Reshaping a minibinder for ferrous iron transport protein A

The target, ferrous iron transport protein A from a Saprospiraceae bacterium: MSIELNRPYIILTIRDHELAARMVALGICPGTEFRMVRSHKYMSTYIIEVQGRQFALRREELDQIMFQ

The starting binder, 83 residues long: SLEDELEYIEFVIEYLEEILEQREELPEKFELIFFLDVDPDFKISKDKEIRVTKDFSEEEWRNIIKYLKKIRDIIREELEREQ

A model of the two together, with the target as the first chain:
Amino acid sequence: MSIELNRPYIILTIRDHELAARMVALGICPGTEFRMVRSHKYMSTYIIEVQGRQFALRREELDQIMFQ
Amino acid sequence: SLEDELEYIEFVIEYLEEILEQREELPEKFELIFFLDVDPDFKISKDKEIRVTKDFSEEEWRNIIKYLKKIRDIIREELEREQ
């Protein structure tokens, strides 16, 4: 599934326990809205924005975030 | 993997250089957060958090980029050694 730039998505769950703990410590949890700010075709890194803050995530980290 | 970490660091460097060029256009409370899995001192350091904000000076931005490029080069050398 491809993620559109600057479209709001809602986090449903974060499958990886270490990632979930890290994200919760930053205020990012189920029900939180995020947007994709930048992605590279064929690259493994993404910039997302949550509540005005930007995060650089690895593809395997983004893959653990289920959203709608 | 070291290859995945290299791709991550190269992307973050590129992004930081891009937004530094347009620093004046960033929101007043801009913040970029990323995590490193590799320490330049050859110690495995998991979850090293780096935050870059708009109130950093241009020199501080450039120092962060230099630090990342040092890590990038260390990883490149290690990958070449493994081939």

The site centers on a target strand running from R53 to R58. On one side lie R38, M43, S44, T45 and I47, and on the other the helical residues R22 and L26. The binder's first strand pairs with the target's Q54 and A56 through backbone hydrogen bonds, while its first helix lies across T45 and I47.

Every structure and outcome here is a computer prediction of binding, not a measurement. Each design applies one or more swaps to the template, the best binder so far, and is compared with it.

What happens with F34D, in the binder's first strand? Computed binding goes down sharply. F34 only grazes the target's A56, whereas D34 forms a salt bridge with the target's R22 and a backbone hydrogen bond to R58, but sits near the like-charged E61. The binder shifts, and its I33 loses backbone pairing with the target's Q54. The new contacts apparently cannot repay that disturbance, so the template stays.

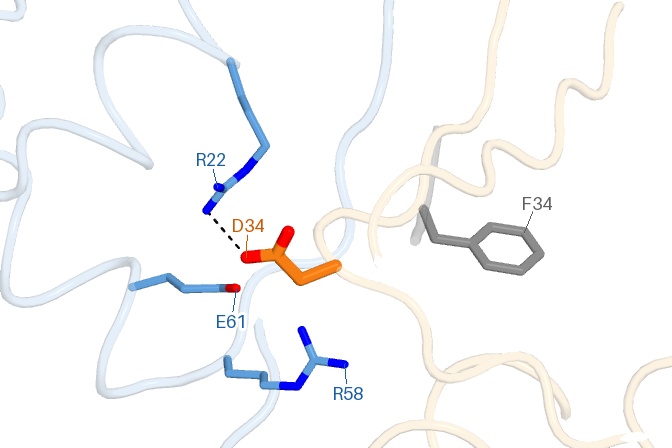
F34D near the target's R22, R58 and E61, with the old binder laid onto the new pose, the old side chain gray, the new one orange and target residues blue. Throughout, dashed lines are the polar contacts of just the one model drawn; the description keeps to bonds found in a majority of the models.

How does the binder fare with E7A, E31D and L32S? It is expected to be a weaker binder, and the swaps are dropped. In the helix, A7 cannot make E7's hydrogen bond to the target's S44. In the strand, D31 adds a salt bridge with the target's R53, but small, polar S32 gives up most of leucine's contact with Q54 and F55. The losses probably outweigh the added charge pair.

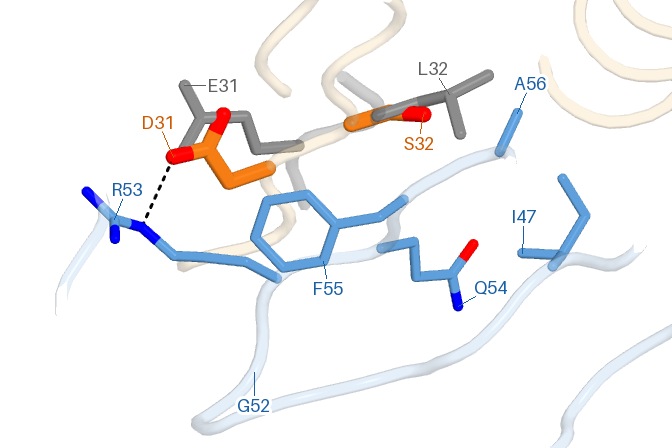
E31D and L32S beside the target's I47 and G52 through A56.

What does F11G do in the first helix? Predicted affinity is higher. F11 rests against the target's R38, H40, T45 and I47, while G11 just brushes T45, and the binder's Y8 gains a backbone hydrogen bond to T45. The ring may have been holding the helix away from a better seat. F11G enters the template.

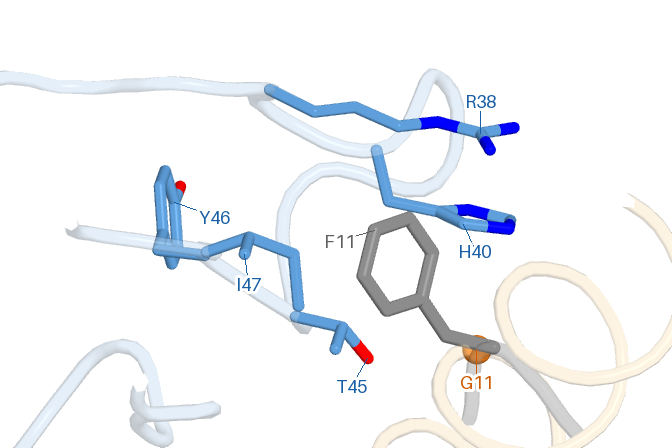
F11G with the target's R38, H40, T45, Y46 and I47.

What follows from E14R, E18D and F34Y? Computed binding is about the same, and the template is unchanged. Both helix glutamates form salt bridges with the target's R38, and neither replacement holds a steady contact. Y34 skims the target's A56 as F34 does. These bridges seem to contribute little, as is common for charge pairs exposed to water.

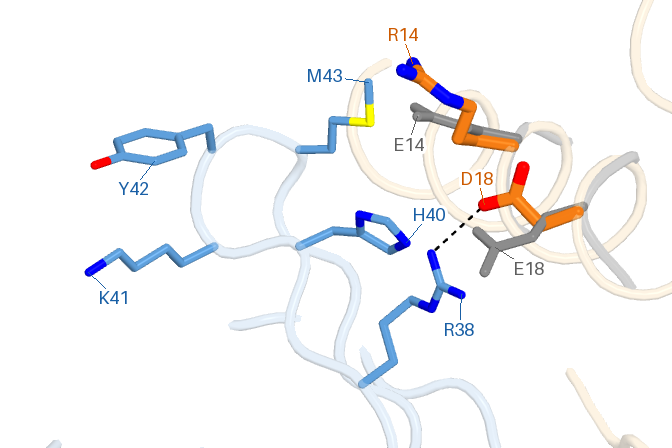
E14R and E18D near the target's R38 and H40 through M43.

Where do V12L, E14I and F30W lead? Together they are predicted to strengthen binding. The longer L12 settles against the target's T45, which valine hardly reaches. I14 trades the bridge to the target's R38 for nonpolar contact with M43. In the loop before the binder's strand, W30 keeps phenylalanine's contact with the target's Q54 and adds a hydrogen bond. Any of these could help, and all three are carried forward.

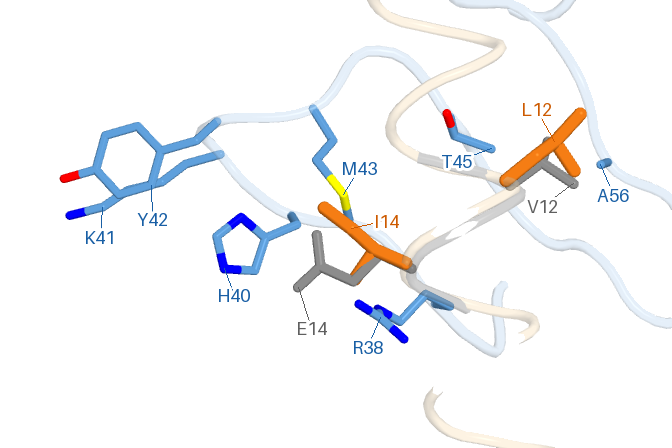
E14I and V12L with the target's R38, H40 through M43, T45 and A56.

What is the effect of Y8I, I14K and F35W? Predicted affinity is lower, so none is kept. Y8 spans the target's T45, A56, L57 and R58, while the shorter I8 misses A56, and the binder's L12 moves from T45 to A56. K14 touches the target's H40 as well as M43, and W35 adds F55 to its contacts with R22 and L26. A poorer fit around position 8 is plausible, though the swaps cannot be separated.

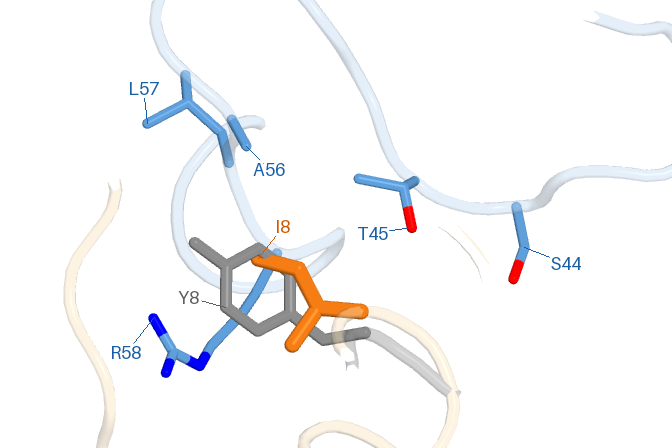
Y8I among the target's S44, T45, A56, L57 and R58.

How does E10Q turn out? Computed binding holds level, and the template stands. E10, in the first helix, has no lasting contact, while Q10 leans on the target's M43. That extra touch at the rim appears to be worth little.

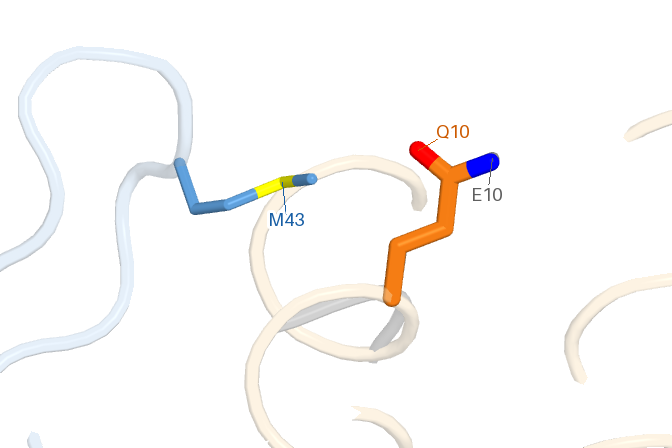
E10Q beside the target's M43.

What about E7Q, E31T and F35Y? Predicted affinity is essentially unchanged, and they are not adopted. Q7 preserves the hydrogen bond to the target's S44 and adds a backbone one to T45. T31 still pairs with the target's Q54, a backbone interaction that does not require glutamate. Y35 lies against the target's R22 and L26 like phenylalanine. Each swap retains the old residue's role, which probably explains the tie.

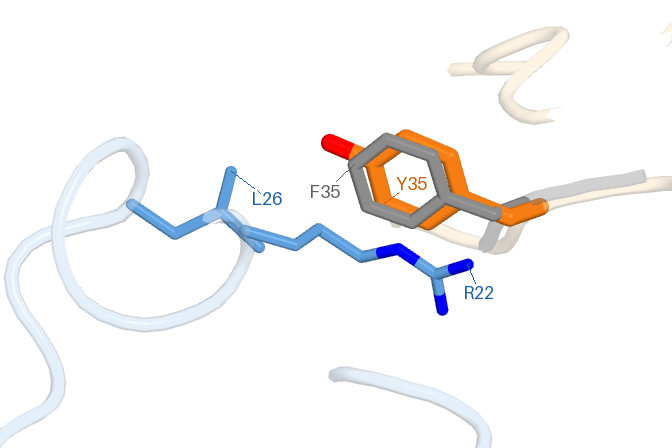
F35Y against the target's R22 and L26.

What comes of E5M, Y8Q and L12S, all in the first helix? This is expected to be a much weaker binder, and it is discarded. M5 touches the target's R58 but cannot form E5's salt bridge. Q8 hydrogen bonds to the target's T45 and A56, yet of tyrosine's broad packing it retains only R58. S12 scarcely reaches the target's T45. Polar bonds seem a poor substitute for buried surface here.

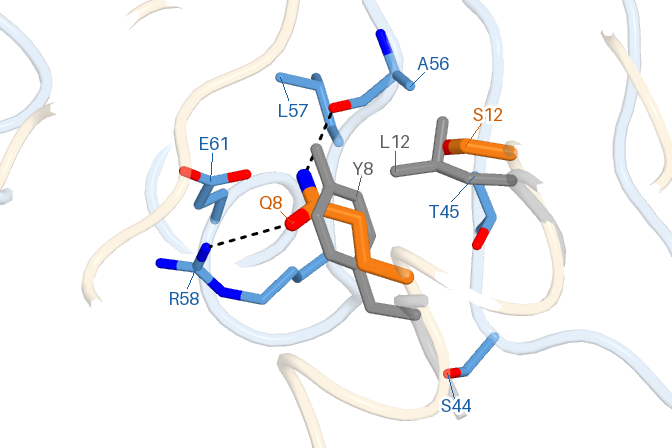
Y8Q and L12S with the target's S44, T45, A56 through R58 and E61.

What do L36V, D47S and T53R bring? Computed binding goes up, and all three join the template. Like leucine, V36 only grazes the target's R58. The binder's loop residue 47 exchanges a salt bridge with the target's R22 for a hydrogen bond, and its residue 53, in the second strand, makes no steady contact before or after. These contacts do not explain the gain.

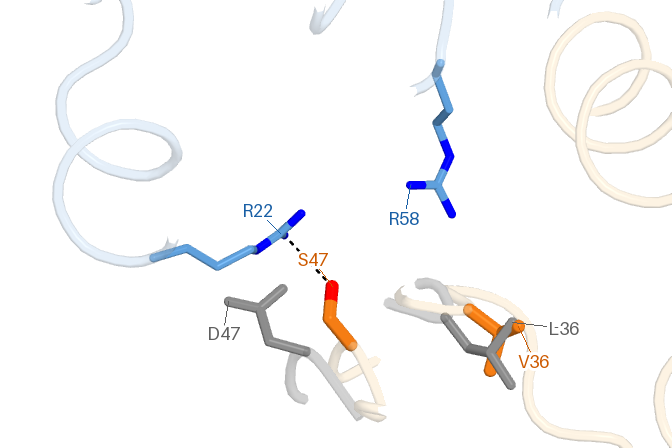
D47S and L36V near the target's R22 and R58.

How do Y8R, E18N and E31R play out? Predicted affinity is far lower, and the template remains. The model cannot place this binder reliably, so its contacts are unknown. The swaps remove Y8's ring and E18's bridge to the target's R38, and add positive charge facing a site rich in arginine. Lost packing and repulsion are both possible causes.

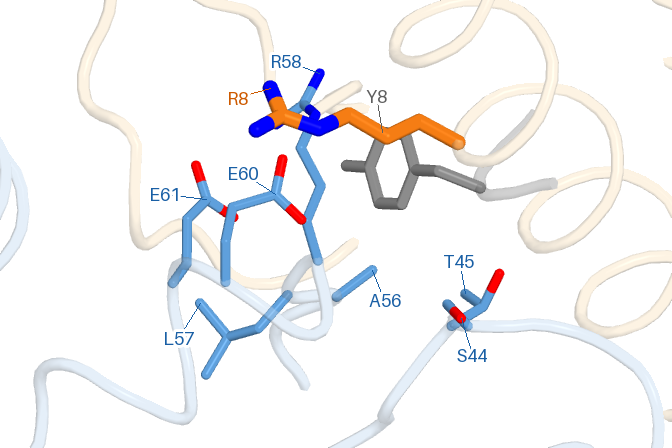
Y8R laid onto the earlier design's pose, with the target's S44, T45, A56 through R58, E60 and E61.

What results from I14L, L32F and F35Y? Computed binding stays about where it is, as does the template. L14 reaches the target's M43, which I14 no longer steadily touches in this template. F32 adds the target's A56 to leucine's contacts with I47, Q54 and F55. Meanwhile Y35 loses the target's L26, and the binder's S47 loses its bond to R22. Small gains and losses may cancel.

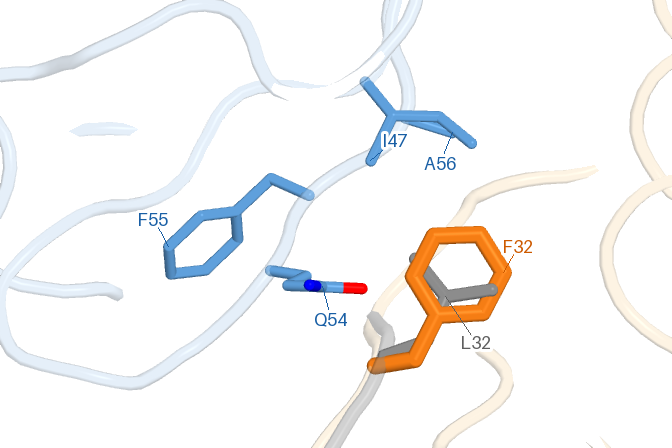
L32F with the target's I47, Q54, F55 and A56.

How does the strand respond to E31D, L32Y and I33L? They are predicted to weaken binding greatly and are set aside. D31 again bridges to the target's R53, and the backbone pairing survives. However, Y32 touches the target's A56 in place of F55, and L33 loses isoleucine's contact with L26. Branching close to the backbone suits isoleucine to strands, and tyrosine puts a hydroxyl near nonpolar surface, so either swap could be costly.

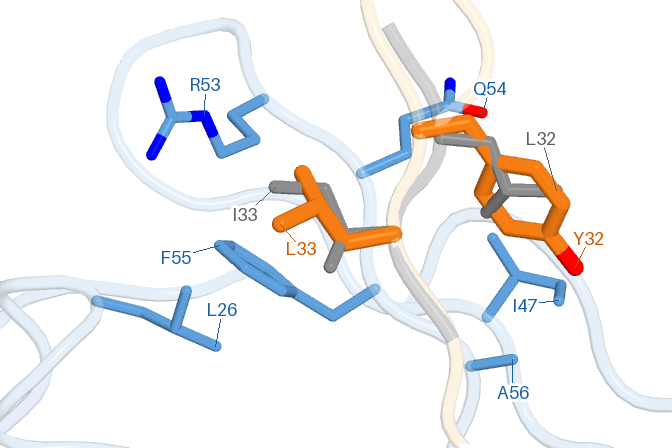
I33L and L32Y with the target's L26, I47 and R53 through A56.

What is the outcome of Y8G, E31R and F35W? Computed binding goes down steeply, leaving the template in place. G8 keeps the backbone bond to the target's T45 but none of the ring's packing, and the binder's E7 and L12 lose their hold on T45. R31 lies against the target's positively charged R53, and W35 loses the backbone bond to R58. Unlike the ring at position 11, the one at 8 probably supports the helix.

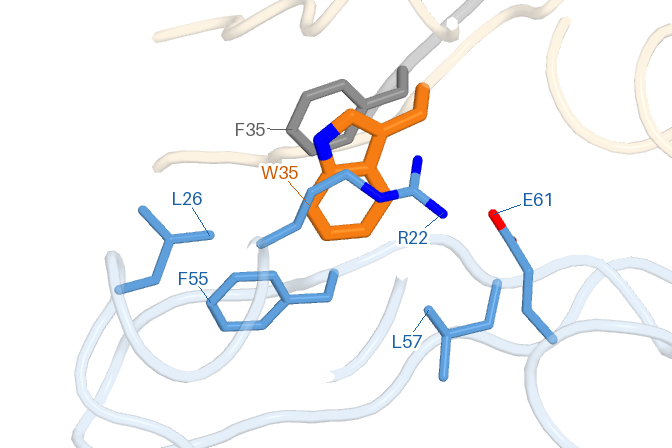
F35W with the target's R22, L26, F55, L57 and E61.

What changes with E7L, E18R and E31P? The result is expected to be a far weaker binder and is not kept. L7 touches the target's S44 but loses the hydrogen bonds to S44 and T45. R18 replaces attraction to the target's R38 with like charge. P31 still pairs with the target's Q54 and touches R53, though proline may strain the strand. Repulsion at 18 may cost more than merely losing the bridge, as E18D does.

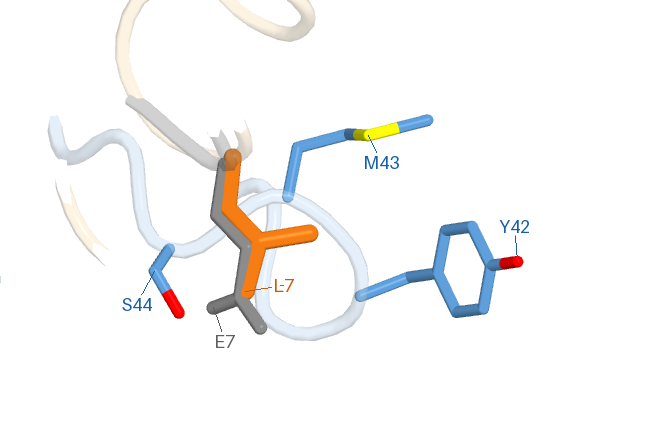
E7L beside the target's Y42, M43 and S44.

What happens with E5P, Y15E and D37N? Predicted affinity is lower, and the template holds. Helix residue P5 and loop residue N37 both give up salt bridges with the target's R58, and the binder's F35 loses its backbone bond there. E15 bridges to the target's R38 and still touches I47, but lacks tyrosine's hydrogen bond to Q54. Leaving R58 without its acidic partners is one likely cost.

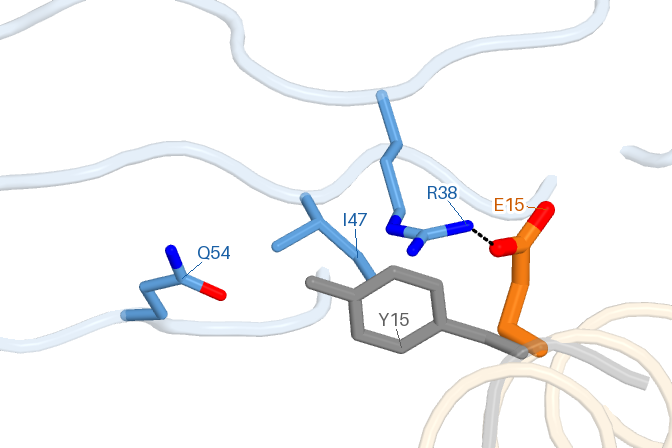
Y15E with the target's R38, I47 and Q54.

The best design overall carries F11G, V12L, E14I, F30W, L36V, D47S and T53R. Its modelled interface is confident, and its predicted affinity is far higher than the starting binder's.

Its sequence: SLEDELEYIEGLIIYLEEILEQREELPEKWELIFFVDVDPDFKISKSKEIRVRKDFSEEEWRNIIKYLKKIRDIIREELEREQ

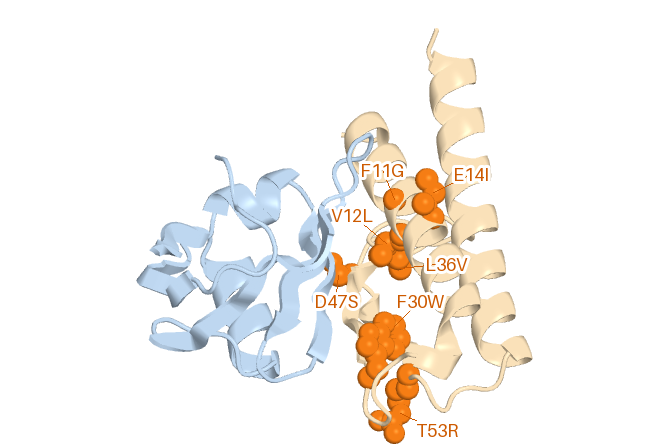
The whole final complex, with the target pale blue, the binder pale orange and side chains that differ from the start as orange spheres.

The predictions favor a binder whose strand pairs with the target's Q54 and A56, with leucine or phenylalanine at binder position 32, isoleucine at 33, and phenylalanine or tyrosine at 35 facing the target's R22 and L26. In the helix they favor tyrosine at 8, glycine over phenylalanine at 11, leucine at 12 and a hydrogen-bonding side chain at 7, all around the target's S44 and T45. The best design also offers Y15 and W30 to the target's Q54, and acids at 5 and 37 to R58. Most of these preferences come from combined swaps and remain tentative.

The predictions argue against aspartate at binder position 34 and, less directly, against replacing Y8, polar groups at 32, tryptophan at 35 and positive charge facing the target's arginines. Preserving the strand pairing and close packing appears to matter more than adding salt bridges.